The target is a DUF971 domain-containing protein from Balneolaceae, and the sequence used here may be just one domain of it. The binding site is mostly a patch of strands and loops, mixing exposed leucines with charged side chains, along with a piece of helix near the C-terminus.

Target sequence: MEPSTTPAGLEIDNENQKMLIEWGDGHLSVYPLYGLRKNCPCVVCRGGHSQMNKFEPEAFFEKDPARMEITSVKQIGNHALQITWHDGHDTGMYRWSTLRELDPENHKELDQ

The binder is a 112-residue nanobody, numbered sequentially along its chain and not by an antibody scheme.

Starting design: EVQLVESGGGLVQAGGSLRLSCVASGIDLSNNQNAWYRQPPGNERDWVATIYEGFTFYADSVKGRFTVSRDNAKNTLYLQMNSLEPEDTATYYCWDTSNKIWGQGTLVTVSS

Backbone model:
């Protein structure tokens, strides 16, 4: 496993509406919760099996985002994180590699 | 022009202390993620410590001995290094994630 996609720490901060991942290479990813919810990788959120829509990293830069709440997280094997949202949605398996690619720092050009 | 300039390196005996400084110009460090890395002679660059807002985390090899901090009014990142060991000998580099820029490095030599 590459250090850049190996999680070393995870923090959920519902009060400040962000999730933080410490990576093995020393980078800290900071994810606005609204963007995580809008980029849920599950089949339903991506438009169904016949229409797997692309991720929308611009959602991490939404200026007035709806508030989202995470109620729990669970590590799935060694490769993914399952997030349970306050509304009960829990069908997205966020691969660590996907989370690293979605890191808002990689998409700062989208911050208008 | 964006610049990071490290200083404070030098020769110190094992068990000693040093404080490194990294002064930024052309960018404002407050709200940025900043880090210290080091490159031992003949080896790859290794992560040392990261700071983002009030959050800090450290490589296992330096935990409890090194402290990263930032003075936003002086636009300066610090690394306090205590209980130095010969294995800490390296060139220390300052890093800013948002601008993807390195400093020039400052050499720390720890003698036994």
């Amino acid at each position: 496993m590459e250090p850049s996609t190996t999680p070393a720490g995870l923090e959920i901060d519902n009060e400040n509406q962000k999730m933080l991942i410490e990576w093995g290479d020393g980078h800290l990813s900071v994810y606005p919760l609204y963007g995580l919810r809008k980029n849920c990788p599950c089949v339903v959120c991506r438009g169904g099996h016949s229409q797997m829509n692309k991720f929308e990293p611009e959602a991490f830069f939404e200026k007035d985002p709806a508030r989202m709440e995470i109620t729990s997280v669970k590590q799935i094997g060694n490769h993914a994180l399952q997030i349970t949202w306050h509304d009960g949605h829990d069908t997205g398996m966020y691969r660590w590699s996907t989370l690293r690619e979605l890191d808002p720092e990689n998409h700062k050009e989208l911050d208008q | 022009e964006v610049q990071l300039v490290e200083s404070g390196g030098g020769l110190v005996q094992a068990g000693g202390s040093l404080r490194l400084s990294c002064v930024a110009s052309g960018i404002d460090l407050s709200n940025n993620q900043n880090a210290w890395y080091r490159q031992p002679p003949g080896n790859e660059r290794d992560w040392v410590a990261t700071i983002y807002e009030g959050f800090t985390f450290y490589a296992d090899s330096v935990k409890g001995r090194f402290t990263v901090s930032r003075d936003n009014a002086k636009n300066t990142l610090y690394l306090q290094m205590n209980s130095l060991e010969p294995e800490d000998t390296a060139t220390y580099y300052c890093w800013d994630t948002s601008n993807k820029i390195w400093g020039q490095g400052t050499l720390v030599t720890v003698s036994s």

All structures and effects described here come from computation, and none was measured in an experiment. Each mutant carries one change, made to the best design so far and compared with it.

Q: The binder's Phe57, in CDR2, packs against the target's Glu22, Gly26 and Leu28. What does Phe57Met do?

A: The mutant is inferior by the score, and no reliable pose emerges. A flexible methionine probably covers this stretch of strand less well than a flat ring.

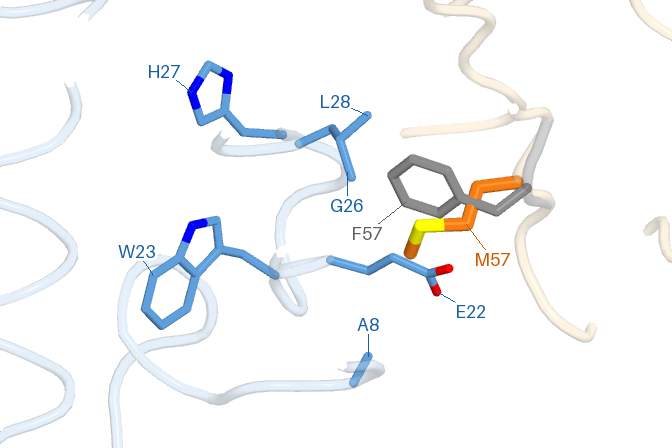
Phe57Met overlaid on the earlier pose near target Glu22, Gly26 and Leu28, with the old side chain gray, the new one orange and target residues blue. These views use one predicted model apiece and draw its polar contacts as dashes; the discussion ignores those that don't recur across predictions.

Q: Nearby in CDR2, Phe55 rests on the target's Glu22 and Leu28. How does Phe55Asp fare?

A: It is expected to be a much weaker binder, and its placement is uncertain. Aspartate gives up the ring and brings negative charge toward an already acidic surface, likely a double cost.

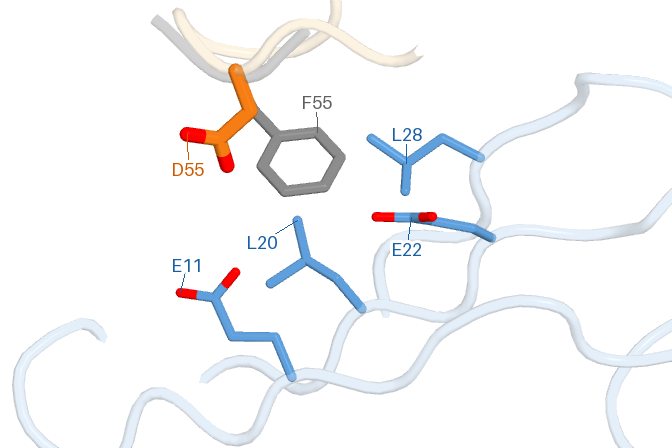
Phe55Asp overlaid on the earlier pose, with target Glu11, Leu20, Glu22 and Leu28.

Q: Tyr52, also in CDR2, lies against the target's Leu28 and Val30. What comes of Tyr52Leu?

A: By the score it is far inferior, with no dependable pose. Leucine is hydrophobic like those partners, but may lack the reach and breadth to cover them.

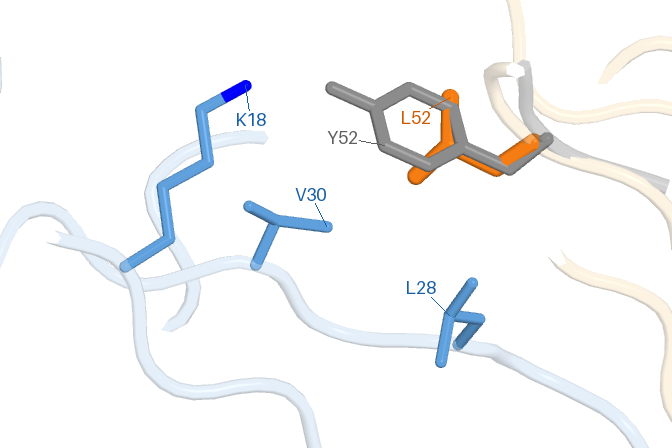
Tyr52Leu beside target Lys18, Leu28 and Val30.

Q: Thr50 of CDR2 hydrogen-bonds to the backbone of the target's Gly26. What about Thr50Tyr?

A: Much weaker binding is predicted, and the complex cannot be modelled with confidence. A large ring probably crowds a spot where the two chains come close.

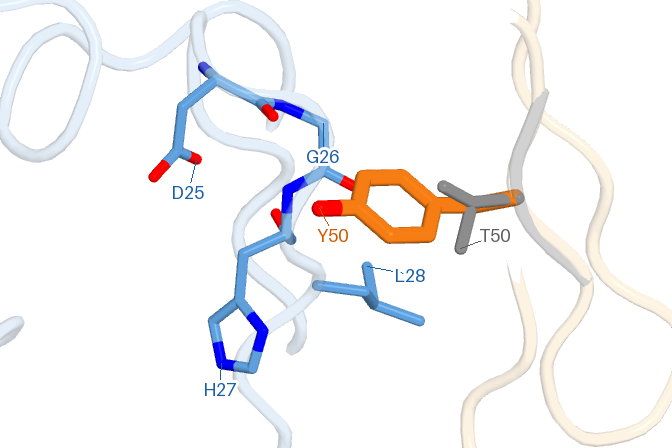
Thr50Tyr overlaid on the earlier pose, with target Asp25, Gly26, His27 and Leu28.

Q: How does Tyr52Ile affect the binder's hold on the target's Leu28 and Val30?

A: This mutant is far inferior by the score and finds no convincing pose. Like leucine, isoleucine seems a poor substitute for the aromatic ring.

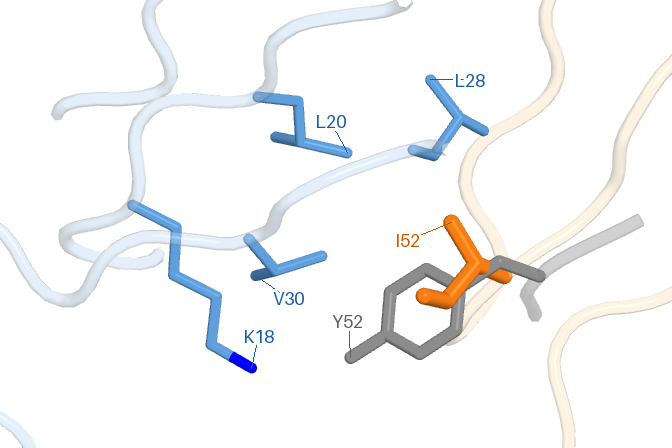
Tyr52Ile beside target Lys18, Leu20, Leu28 and Val30.

Q: Phe55Asn puts a neutral amide in place of the ring touching the target's Glu22 and Leu28. What follows?

A: A weaker binder is expected. Asn55 only grazes the target's Glu11 and Leu20, and the binder's Phe57 loses contact with Gly26. The milder penalty than with aspartate suggests that both charge and lost packing matter.

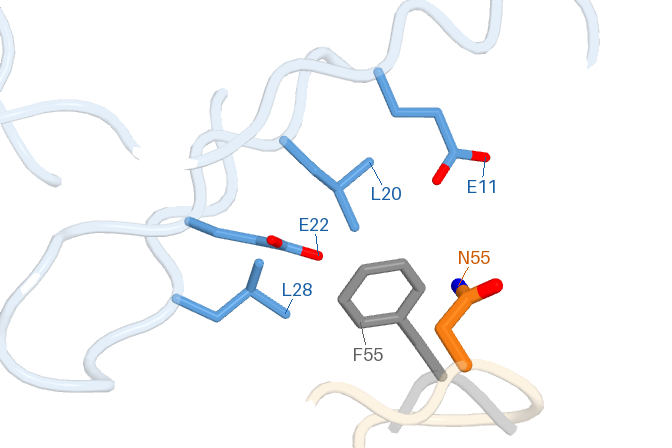
Phe55Asn among target Glu11, Leu20, Glu22 and Leu28.

Q: In CDR1, Gln33 packs against the target's Leu28 and hydrogen-bonds to its backbone. What is the effect of Gln33Tyr?

A: The score marks it as far inferior, and no trustworthy pose is found. There may be too little room for a rigid ring beside this strand.

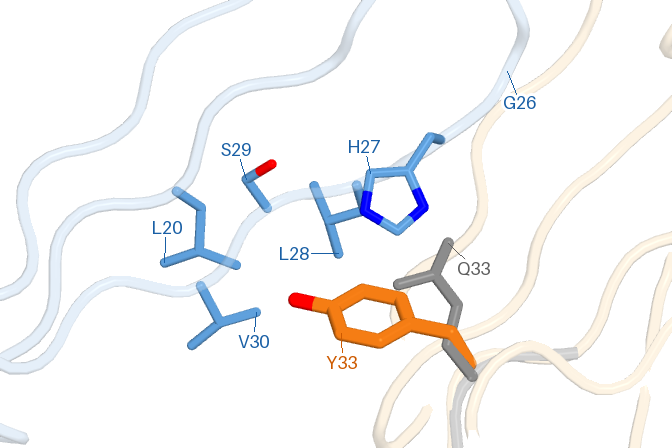
Gln33Tyr overlaid on the earlier pose, with target Leu20 and Gly26 through Val30.

Q: Tyr52Ser keeps a hydroxyl but removes the ring that meets the target's Leu28 and Val30. How does it compare?

A: It should bind much more weakly, according to the prediction, and its pose is unresolved. A hydroxyl on so short a side chain presumably cannot replace the packing.

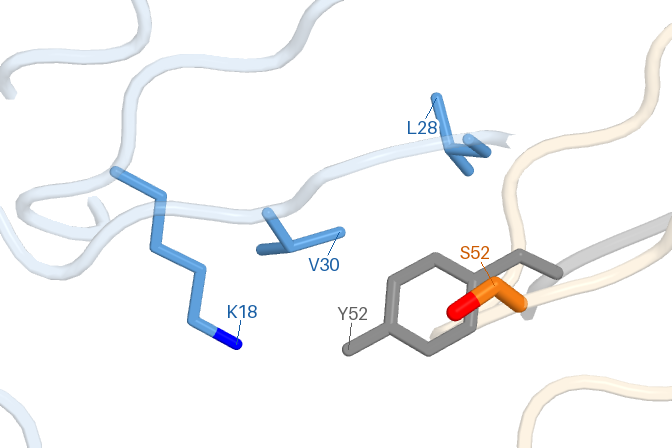
Tyr52Ser beside target Lys18, Leu28 and Val30.

Q: Phe55Tyr adds a hydroxyl to the ring lying on the target's Glu22 and Leu28. What happens?

A: The mutant is superior by the score and becomes the best design so far. Tyr55 now packs against the target's Glu11 and Leu20 and hydrogen-bonds to Asp13. Tyrosine likely suits this mixed surface by offering both a ring and a donor for the carboxylate.

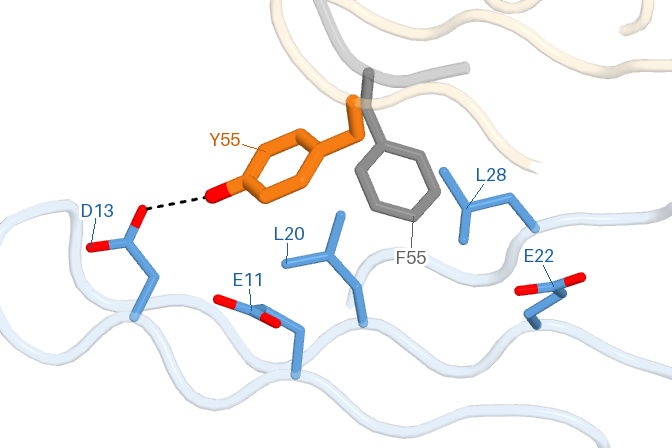
Phe55Tyr with target Glu11, Asp13, Leu20, Glu22 and Leu28.

Q: With Tyr55 in place, Thr97 in CDR3 touches Glu105 on the target's helix. What does Thr97Arg bring?

A: It is expected to be a weaker binder, so the change is dropped. Arg97 forms a salt bridge with Glu105, and packs and hydrogen-bonds with the target's His27. The binder's Trp47 gains contact with Ala8 and Glu22, while Thr50 trades its bond to Gly26 for one to Glu22. These contacts do not readily explain the decline.

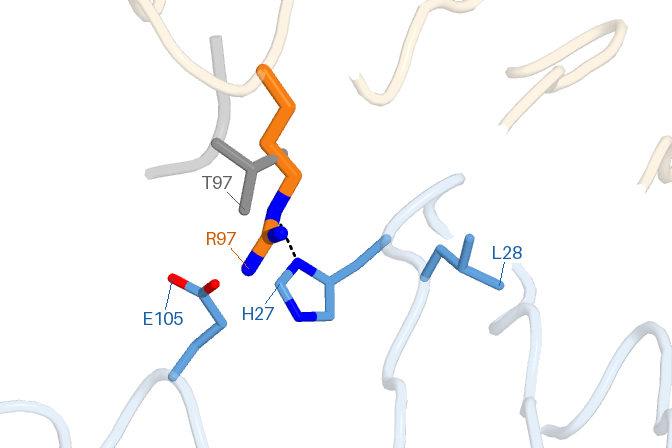
Thr97Arg with target His27, Leu28 and Glu105.

Q: Gln33Gly removes the side chain that packs on the target's Leu28 and bonds to its backbone. How does that turn out?

A: Stronger binding is predicted, and Gly33 joins Tyr55 in the best design so far. Glycine makes no lasting contact, but the pose shifts. The binder's framework residue Trp47 gains packing on Ala8 and Glu22 and a hydrogen bond to Glu22, while Thr50 lets go of Gly26 and Thr97 of Glu105. Clearing space perhaps lets the nanobody settle more favorably.

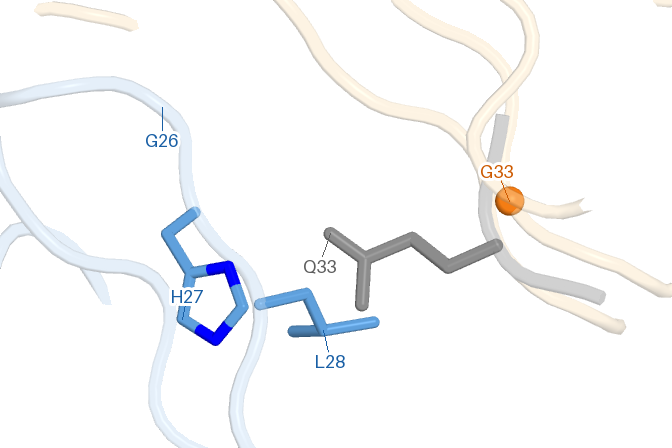
Gln33Gly beside target Gly26, His27 and Leu28.

Q: In this Gly33 design, Thr97 has no steady partner on the target. What does Thr97Arg do here?

A: This time it is superior by the score and is carried forward. Arg97 forms a salt bridge with Glu105, packs on Leu28 and hydrogen-bonds to the Leu28 backbone. The binder's Lys100 also pairs with Glu105, and its Tyr37 packs and bonds with Gly26, though Trp47 loses its hydrogen bond to Glu22.

The two arginine mutants differ only at position 33. Arginine now makes the Leu28 contacts that Gln33 once made, suggesting that the glutamine stood in its way.

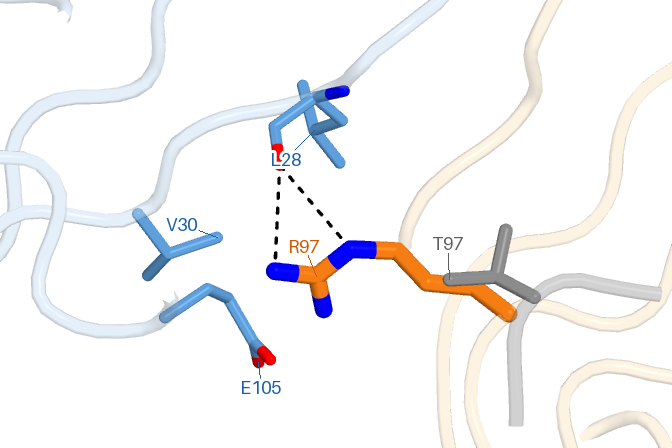
Thr97Arg with target Leu28, Val30 and Glu105.

Q: Arg97 now links the target's Leu28 and Glu105. What is the result of Arg97His?

A: The expectation is a much weaker binder. His97 merely brushes the target's His27 and Leu28, and its salt bridge is gone. Shorter and mostly uncharged, histidine probably cannot span strand and helix.

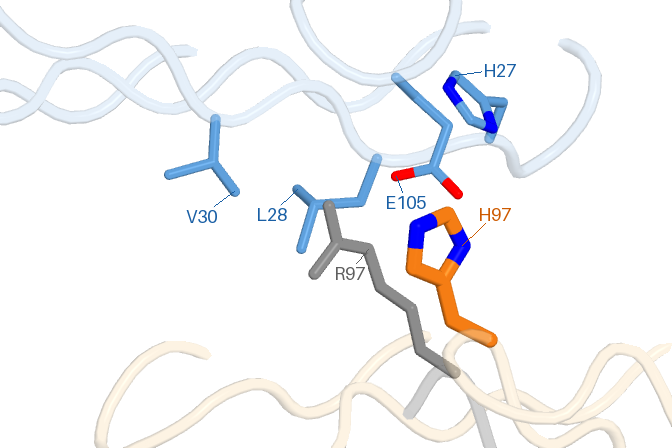
Arg97His with target His27, Leu28, Val30 and Glu105.

Q: In the best design so far, Tyr52 covers the target's Leu20 as well as Leu28 and Val30. How does Tyr52Ile fare in this setting?

A: Again it is far inferior by the score, with no credible pose. The gains elsewhere apparently do not make the ring dispensable.

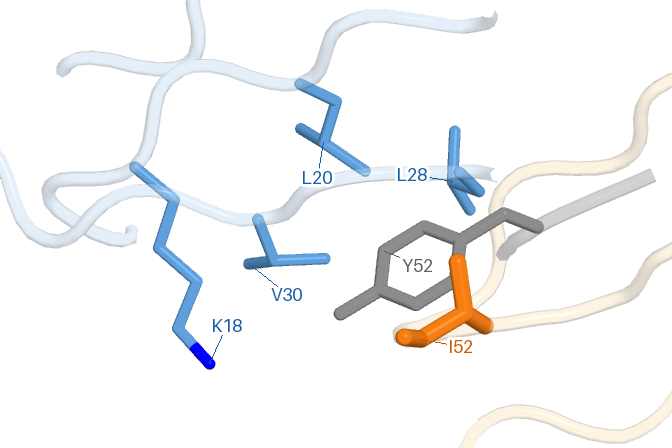
Tyr52Ile near target Lys18, Leu20, Leu28 and Val30.

Q: Tyr55 packs against the target's Glu11, Asp13 and Leu20 and hydrogen-bonds to Asp13. What about Tyr55Leu?

A: Predicted binding is much weaker. Leu55 still touches Glu11 and Leu20 but loses Asp13 entirely, which points to the value of tyrosine's length and hydroxyl.

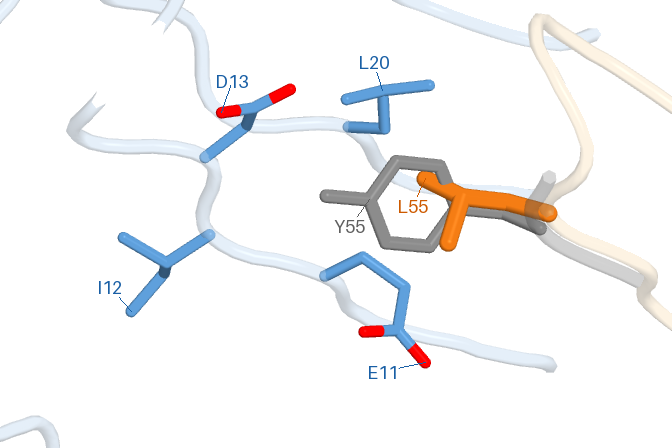
Tyr55Leu with target Glu11, Ile12, Asp13 and Leu20.

Q: Thr50 now packs against the target's Glu22 and hydrogen-bonds to it. What does Thr50Phe do?

A: The mutant proves far inferior by the score. Phe50 packs on Glu22 and Leu28 but cannot make the hydrogen bond. Although the binder's Trp47 regains its bond to Glu22, it loses Asp25, and Tyr37 loses Gly26. As with tyrosine here, bulk is the likely problem, pushing the framework off the target's loop.

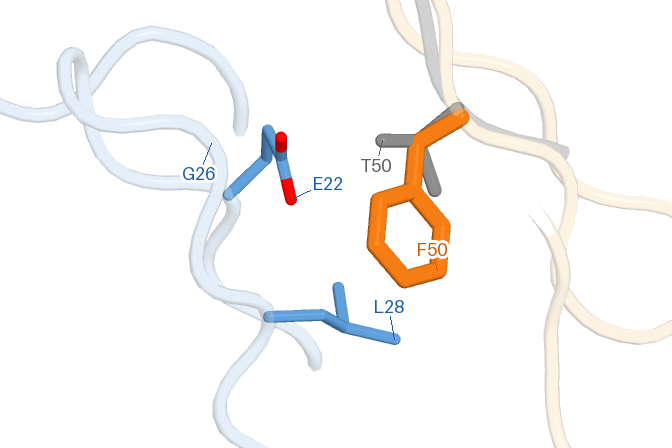
Thr50Phe with target Glu22, Gly26 and Leu28.

Q: Tyr52Gln sets a long polar side chain where the ring meets the target's Leu20, Leu28 and Val30. How does it do?

A: It is expected to be a far weaker binder, and its position on the target is uncertain. An amide is probably a poor cover for three hydrophobic residues.

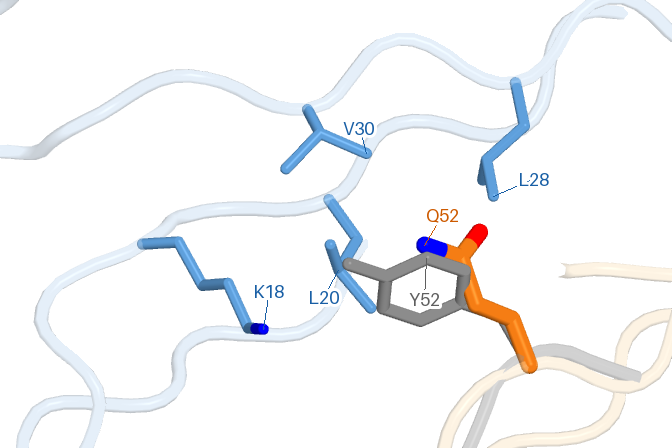
Tyr52Gln overlaid on the earlier pose, with target Lys18, Leu20, Leu28 and Val30.

Q: Glu53 in CDR2 forms a salt bridge with the target's Lys18 but also sits near the like-charged Asp13. What is the effect of Glu53Trp?

A: By the score, the mutant is far inferior. Trp53 finds no stable partner, and the binder loses packing of Tyr37 on Gly26 and of Trp47 on Asp25. The salt bridge seems to be worth more than any relief from repulsion.

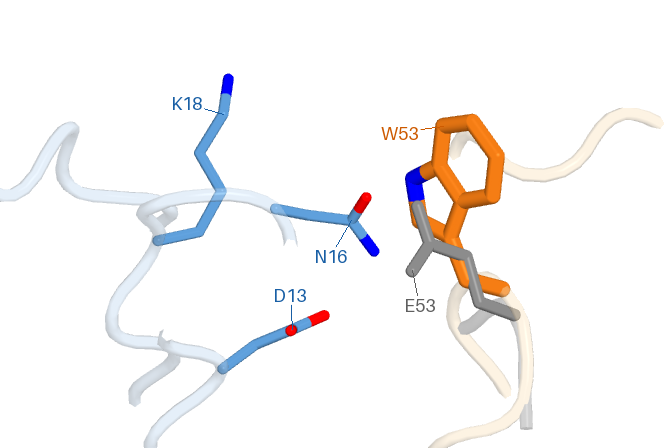
Glu53Trp with target Asp13, Asn16 and Lys18.

The best design overall combines Gln33Gly, Phe55Tyr and Thr97Arg. It is far superior to the start by the score, and its interface is predicted with confidence.

Final design: EVQLVESGGGLVQAGGSLRLSCVASGIDLSNNGNAWYRQPPGNERDWVATIYEGYTFYADSVKGRFTVSRDNAKNTLYLQMNSLEPEDTATYYCWDRSNKIWGQGTLVTVSS

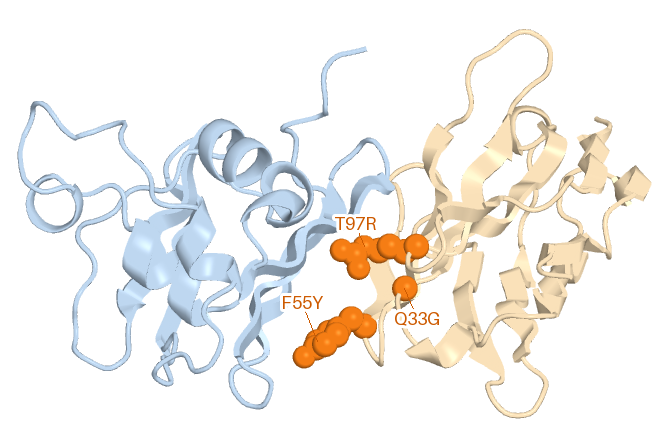
The final complex, with the target pale blue, the binder pale orange and the side chains that differ from the start as orange spheres.

For this target, the predictions favor aromatic CDR2 side chains across the strands. Tyr52 covers the target's Leu20, Leu28 and Val30, Phe57 spreads over Gly9, Glu11, Leu20, Glu22 and Leu28, and Tyr55 adds a hydrogen bond to Asp13. The binder's framework Tyr37 and Trp47 hold the loop around the target's Gly26, with the small, polar Thr50 bonding to Glu22.

At the edges, the predictions favor complementary charge: the binder's Glu53 for the target's Lys18, and its Arg97 and Lys100 for Glu105. Arginine at 97 helps with glycine at 33, but not with glutamine there. The changes to avoid are non-aromatic residues at 52, 55 or 57, bulky rings at 33 or 50, and replacements that give up the salt bridges at 53 or 97.